The target is an antibiotic biosynthesis monooxygenase family protein from Pseudomonas, or possibly one domain of it: MHINAINTLEVRFAEEPDDSFEQRLAVYRERFEAEQGCVGFSVSRSQLEPHLWLLTGHWANAAQMTEHFHTEGMTELVRELVEYQASVNFASFSKVITED

The starting design is a minibinder of 88 residues: MTLLEALQEELPEIDFKEIEVVERFADGTVKKATVKVIYKGKEVDAKLMLLAPDEPITFMLAFKDENGEPFVATIDIDKDGFDPGNVN

Predicted starting complex, target first:
Amino acid sequence: MHINAINTLEVRFAEEPDDSFEQRLAVYRERFEAEQGCVGFSVSRSQLEPHLWLLTGHWANAAQMTEHFHTEGMTELVRELVEYQASVNFASFSKVITED
Amino acid sequence: MTLLEALQEELPEIDFKEIEVVERFADGTVKKATVKVIYKGKEVDAKLMLLAPDEPITFMLAFKDENGEPFVATIDIDKDGFDPGNVN
């Protein structure tokens, strides 16, 4: 399955999340990867800015990425980030070079 | 249609009072904003963030209510005449 859309959540925590939240992030990642059209979903931490994390979804198309934005999993994740008072930046990207 | 009007149509349970733009894209589209809302009778500041610029235009609204409970909604706006750079 080809990747034609990418979304990112850039998350800056005021305090490092505890182990329990990291475990729930792993569960969220698995849930998102099971969604239709998800090619991969990753959770990464900045090597240089210890409280900066990056969540990245790779999607077959923009429609499936947009459907992901409406899922309970996505909404639940953002609710947890609000509880942690994290700063969140969203970005979405489309494939620039398309081969027919 | 303005962004305030569109949000009000999509979430009738929330009373949207005022949008203060925090960041725009170069074309004027709102990227981030603070929105004053009345939710369950109390005024709070919500964050509004663009998730998708088209097909359809999608925002996320997030805030804590007066009890510290988080509210999060993803809002599609697919309306004729909607201008995502025109807040009021």

The site has a helical part, including target F69, H70, T75, V78, R79, V82 and E83, and a strand carrying target N89, F90 and S92. The binder meets both with its own strands. All structures and outcomes here are computed, so any change in binding is a prediction rather than a measurement.

Q: Trial 1 pairs L51→H with D76→E. Binder L51, on strand 3, rests against target F69 and F90, while binder D76, on strand 5, hydrogen-bonds to target H70. Is the pair favourable or unfavourable for binding?

A: Unfavourable, by prediction, so the starting design stays. E76 keeps its bond, and H51 adds contact with target M74 and a hydrogen bond to the F69 backbone. Binder A52 and T58 gain contacts, but binder T74 loses its own bond to that backbone and its packing. H51 may displace T74, though neither replacement is tested alone.

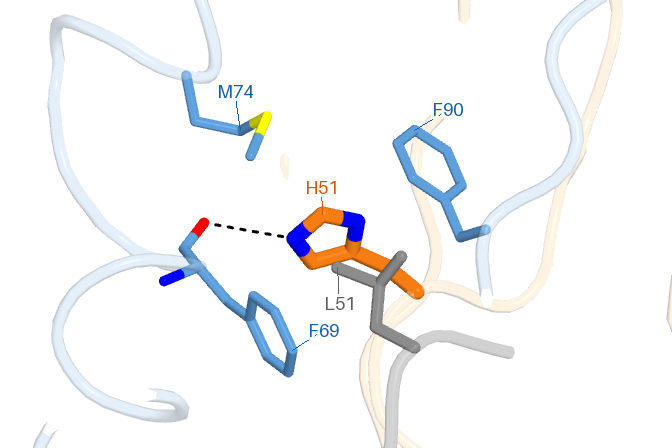
L51→H, with the old side chain in gray, the new one in orange, and target F69, M74 and F90 in blue. Dashes in these pictures mark polar contacts in a single prediction; the text counts only contacts that most of the models share.

Q: Trial 2 makes T74→H on strand 5. The threonine hydrogen-bonds to the backbone of target F69 and lies against F69 and H70. What happens to binding?

A: It is predicted to deteriorate. H74 keeps only the H70 contact, and binder P70 parts from target E83. The larger ring probably cannot make the bond that the small hydroxyl supplies.

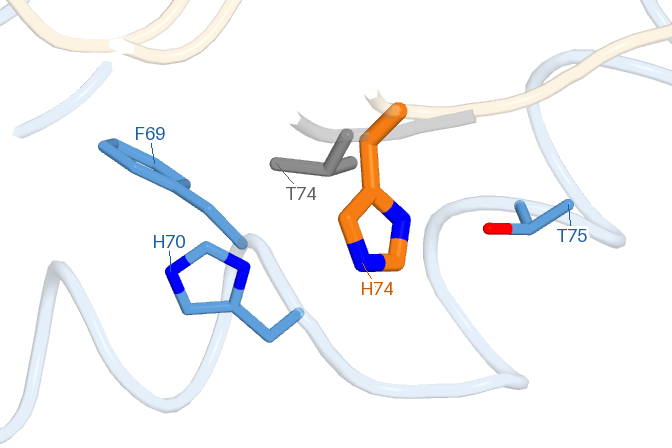
T74→H beside target F69, H70 and T75.

Q: Trial 3 combines M49→L on strand 3 with F63→W on strand 4. The methionine sits against target F90, and the phenylalanine only grazes target V82. Is binding preserved?

A: No, predicted binding is reduced. The modelled complex is too uncertain to show the new contacts, so the loss cannot be explained or assigned to either replacement.

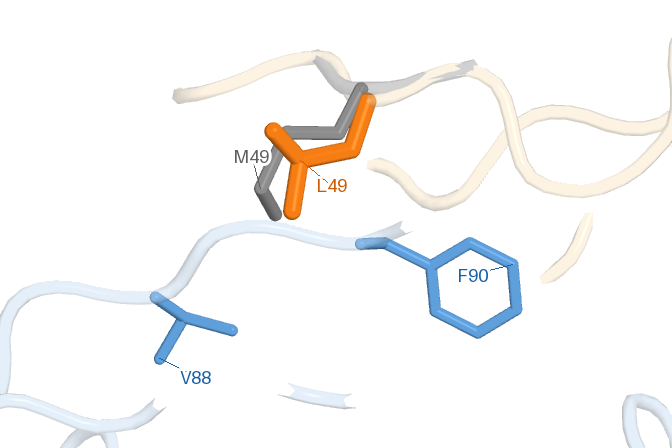
M49→L near target V88 and F90.

Q: Trial 4 makes A52→S on strand 3 and T58→M on strand 4. The alanine just brushes target F69 and S92, and the threonine target T66 and F69. Is this a stronger binder than the best design so far, or a weaker one?

A: A stronger one, as modelled, and both replacements are carried forward. S52 has no lasting target contact, but M58 lies across target T66, F69 and H70. Binder K64 also gains contact with target E83, while binder T74 stops packing against F69. Methionine's long, flexible chain plausibly covers surface that threonine hardly reaches, but the gain belongs to the pair.

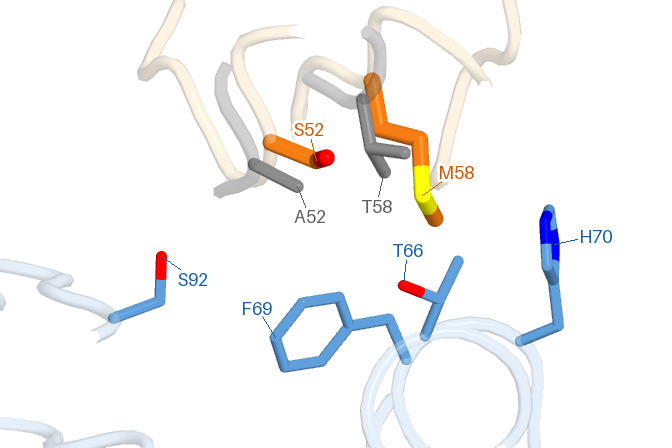
T58→M and A52→S with target T66, F69, H70 and S92.

Q: Trial 5 makes L50→A and L51→F on strand 3. L50 skims target F90, and L51 contacts both target F69 and F90. Is the pair tolerated without loss of affinity?

A: No, predicted affinity is lost. Both new residues keep the old partners, but binder M49 loses F90 and binder T74 loses its bond to F69. A bulky ring at 51 may crowd its neighbours, although shortening residue 50 could also matter.

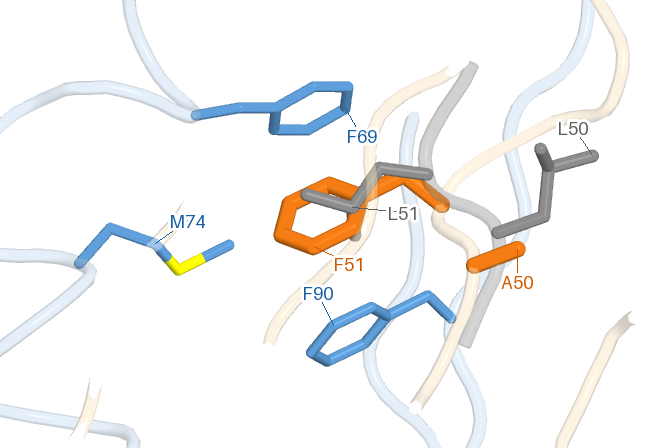
L51→F and L50→A with target F69, M74 and F90.

Q: Trial 6 changes the binder aspartate that hydrogen-bonds to target H70. Briefly, what does D76→T do to binding?

A: It impairs predicted binding. T76 scarcely reaches H70, and binder M58 loses contact with target T66. Threonine's shorter reach and lack of charge probably make it a poorer partner for the histidine.

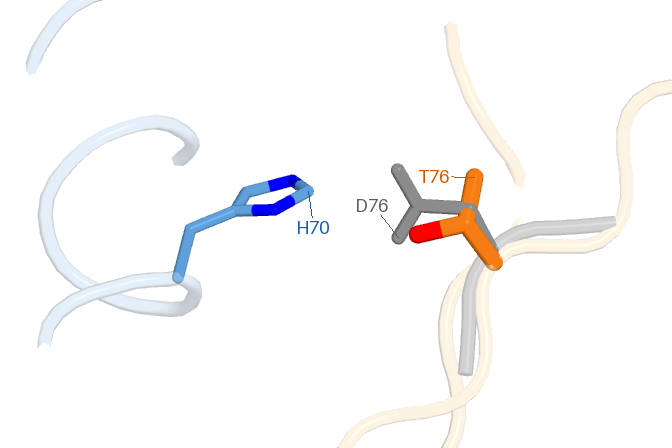
D76→T beside target H70.

Q: Trial 7 makes E10→K in the binder's first helix, where the glutamate has no stable contact with the target. Is this favourable or unfavourable for binding?

A: Neither; the prediction looks neutral, and E10 is kept. The lysine makes no stable contact either, which probably explains why reversing the charge matters so little.

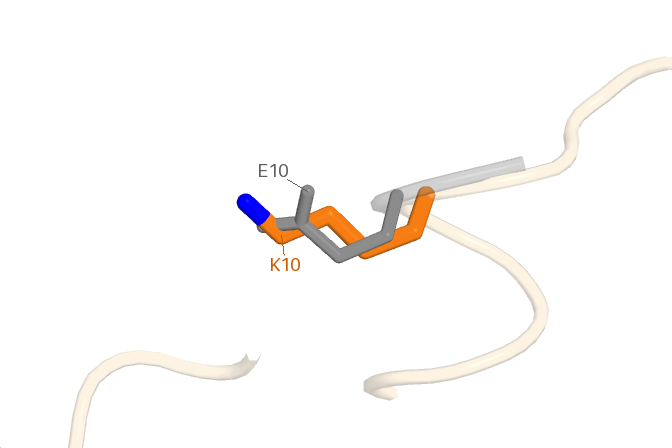
E10→K, with no target residue close enough to be drawn.

Q: Trial 8 makes K64→F on strand 4, where the lysine lies along target V82 and E83. What happens to binding when the binder carries this replacement?

A: It is expected to deteriorate. F64 touches the same residues, but binder P70 loses V82. Lysine offers a hydrocarbon stem to the valine and a positive charge to the glutamate, a combination that phenylalanine probably cannot replace.

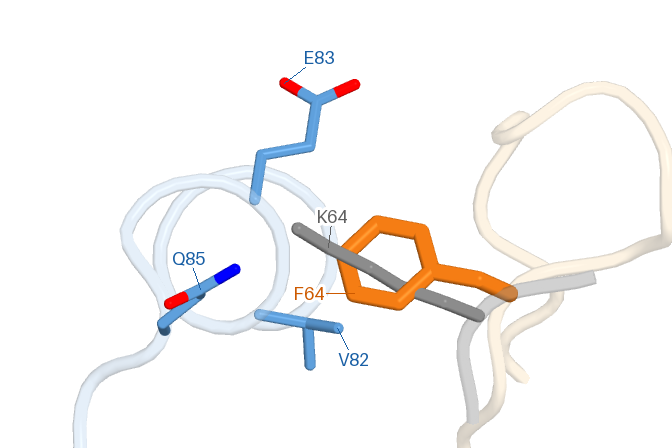
K64→F with target V82, E83 and Q85.

Q: Trial 9 makes V72→I on strand 5. The valine nestles among target T75, V78 and R79. Is binding preserved in this variant?

A: No, it is predicted to fall. I72 keeps the same partners, but binder K64 no longer packs against target E83. The space may be snug enough that one extra carbon disturbs nearby packing.

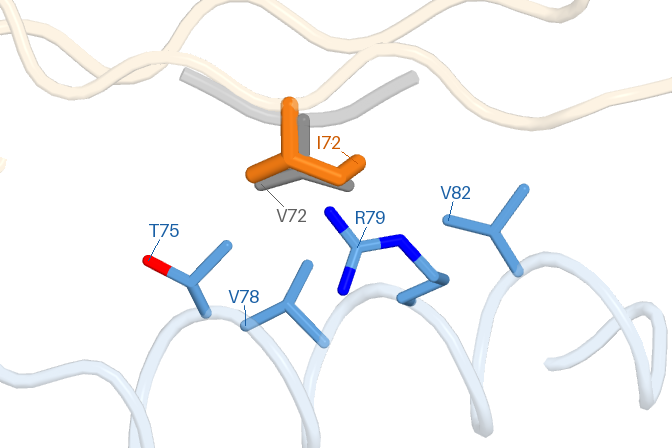
V72→I among target T75, V78, R79 and V82.

Q: Trial 10 makes V72→K, again replacing the valine that meets target T75, V78 and R79. Which describes the variant better, a stronger binder or a weaker one?

A: A weaker one, by prediction. K72 hydrogen-bonds to T75 but loses R79. Binder K64 gains a bond to the backbone of target E83, while binder P70 loses contact with that residue. The new bonds may not repay the cost of poorer packing and a positive charge near an arginine.

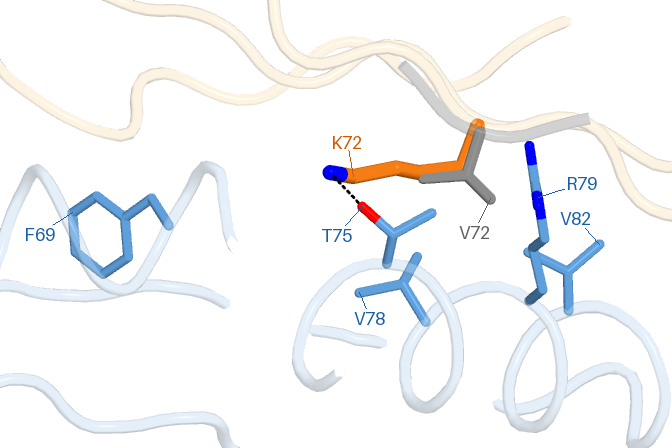
V72→K with target F69, T75, V78, R79 and V82.

Q: Trial 11 makes M49→H on strand 3, where the methionine leans on target F90. Is it tolerated without loss of affinity?

A: Yes, and predicted affinity even improves greatly, so H49 joins S52 and M58 in the best design so far. The histidine still contacts F90, while binder T74 regains packing against target F69 and binder D76 against target H70. A compact, flat ring may suit the phenylalanine and let the sheet settle, though these modest contact changes do not fully explain so large a gain.

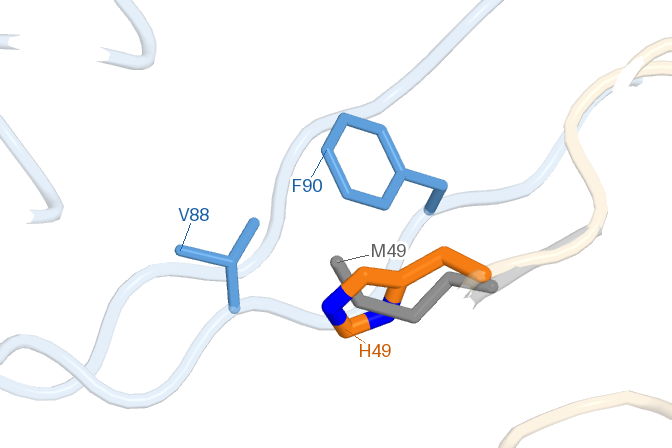
M49→H near target V88 and F90.

Q: Trial 12 pairs L50→Q with D76→N. The leucine lightly touches target F90, and the aspartate both packs against and hydrogen-bonds to target H70. In brief, what is the effect on binding?

A: Predicted binding is severely impaired. Q50 still grazes F90, and N76 keeps the bond but not the packing, while binder T74 loses its packing against target F69. Removing the charge at 76 may weaken the pairing, or a polar residue at 50 may unsettle the strand; this trial cannot separate them.

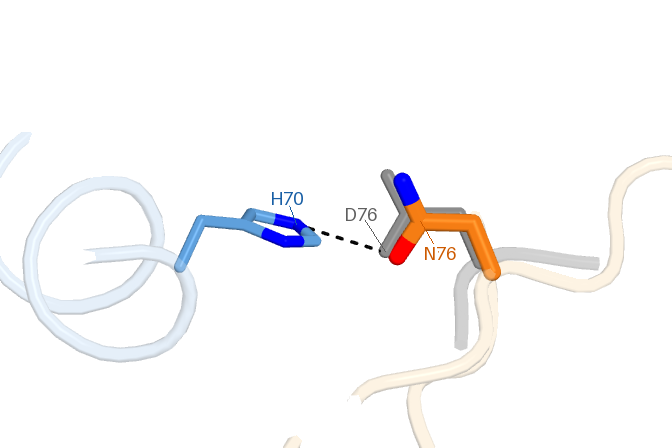
D76→N beside target H70.

Q: Trial 13 makes D78→P in a binder loop, where the aspartate has no persistent target contact. Is that favourable or unfavourable for binding?

A: Neither; it is computed to be about neutral, and D78 stays. The proline also forms no persistent contact, and the loop apparently accommodates its rigid backbone.

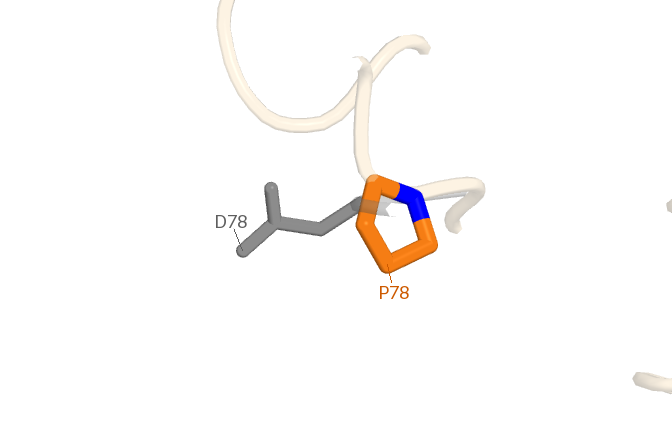
D78→P, with no target residue near enough to show.

Q: Trial 14 combines L50→G with L51→M. L50 has a glancing contact with target F90, and L51 bridges target F69 and F90. What happens to binding?

A: It is predicted to deteriorate sharply. M51 still meets both rings, while G50 has no stable target contact. So small a contact change explains little. Glycine may loosen the strand, and methionine may fit less firmly than leucine.

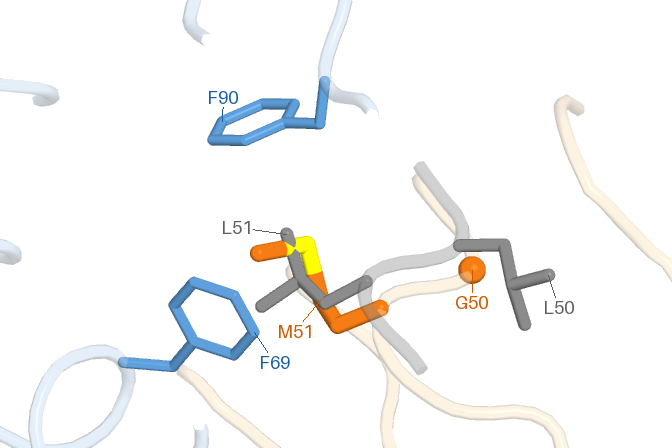
L51→M and L50→G with target F69 and F90.

Q: Trial 15 brings K64→F and D76→T together. The lysine now contacts target V82 and E83 and bonds to the E83 backbone, while the aspartate touches and bonds to target H70. Is binding preserved?

A: No, predicted binding is greatly reduced. No reliable arrangement of the complex emerges, so the new contacts are unknown. Each replacement was unfavourable alone, and together they may weaken both ends of the helical part of the interface.

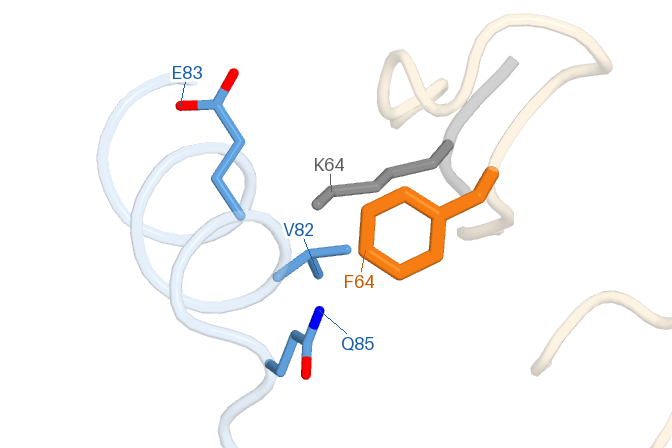
K64→F near target V82, E83 and Q85.

Q: Trial 16 makes K64→N and T74→I. Besides their packing contacts, the lysine bonds to the backbone of target E83 and the threonine to that of target F69. Is the variant a stronger or a weaker binder than the best design so far?

A: A much weaker one, as modelled. N64 bonds to the backbone of target V82 instead and loses the lysine's packing. I74, which has no hydroxyl, touches only target H70. Both losses plausibly contribute, in unknown shares.

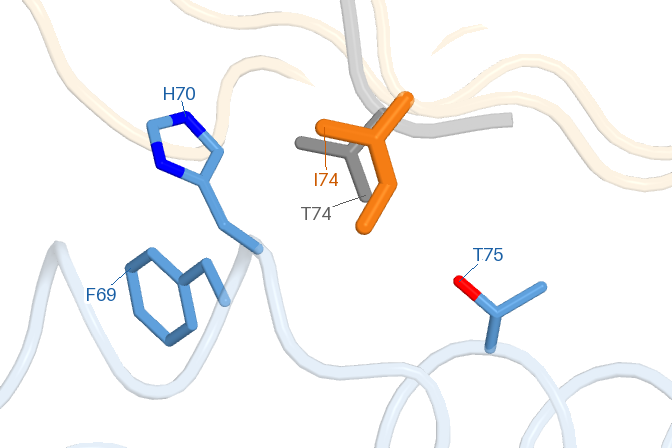
T74→I beside target F69, H70 and T75.

Q: Trial 17 makes L51→E alone, replacing the leucine that lies against target F69 and F90. Is this tolerated without loss of affinity?

A: No, the predicted loss is large. E51 touches both rings, but binder T74 loses packing against F69 and binder D76 against target H70. A carboxylate beside two phenylalanines probably gives up water without finding a polar partner in return.

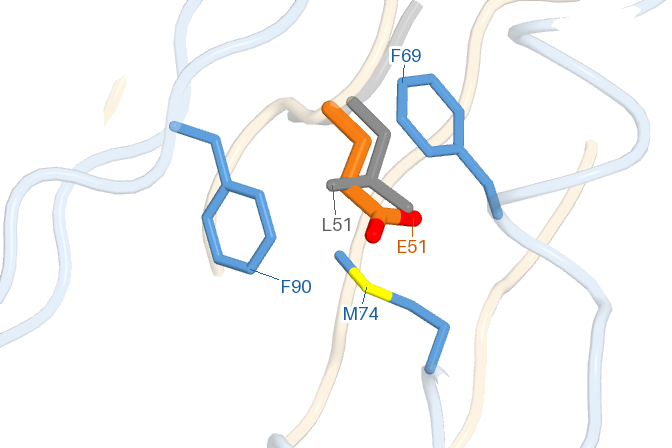
L51→E with target F69, M74 and F90.

Q: Trial 18 changes the strand 3 serine that now just brushes target T66. Briefly, how does S52→G affect binding?

A: It is expected to impair it, so S52 stays. G52 makes no lasting contact, and binder M58 and D76 both lose packing against target H70. Glycine's flexibility may weaken the support for these nearby side chains.

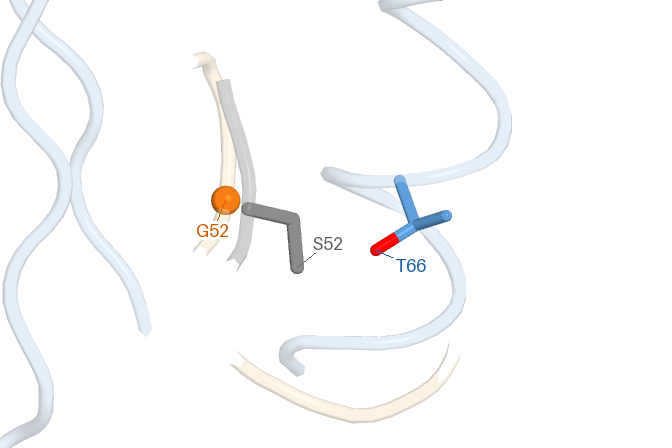
S52→G near target T66.

The best design overall comes from trial 11 and carries M49→H, A52→S and T58→M: MTLLEALQEELPEIDFKEIEVVERFADGTVKKATVKVIYKGKEVDAKLHLLSPDEPIMFMLAFKDENGEPFVATIDIDKDGFDPGNVN

It is predicted to bind far better than the starting design, and its interface is modelled with confidence.

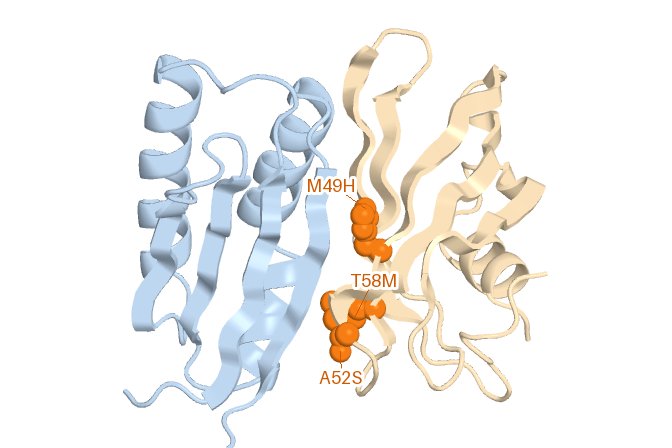
The whole final complex, with the target in pale blue, the binder in pale orange, and the side chains that differ from the start as orange spheres.

The predictions favour a binder that covers target F69 and F90 with uncharged side chains of moderate size. Histidine at binder position 49 gives the one gain traceable to a single replacement, and every variant that gives up leucine at 51 fares worse. Methionine at 58, introduced together with serine at 52, extends the cover over target T66, F69 and H70.

Along the helical part of the site, they favour threonine at binder position 74 to bond with the target F69 backbone, aspartate at 76 for target H70, lysine at 64 for target V82 and E83, and a small valine at 72 among target T75, V78 and R79. Binder K32 bonds to target N89, binder M60 contacts target V78 and F90, and binder P70 contacts target R79, V82 and E83, though no trial varies these positions.

The predictions argue against a negative charge at binder position 51, larger side chains at 72, an aromatic ring at 64, and giving up the hydroxyl at 74 or the aspartate at 76. Glycine in strand 3 also looks costly, even where the residue it replaces hardly meets the target.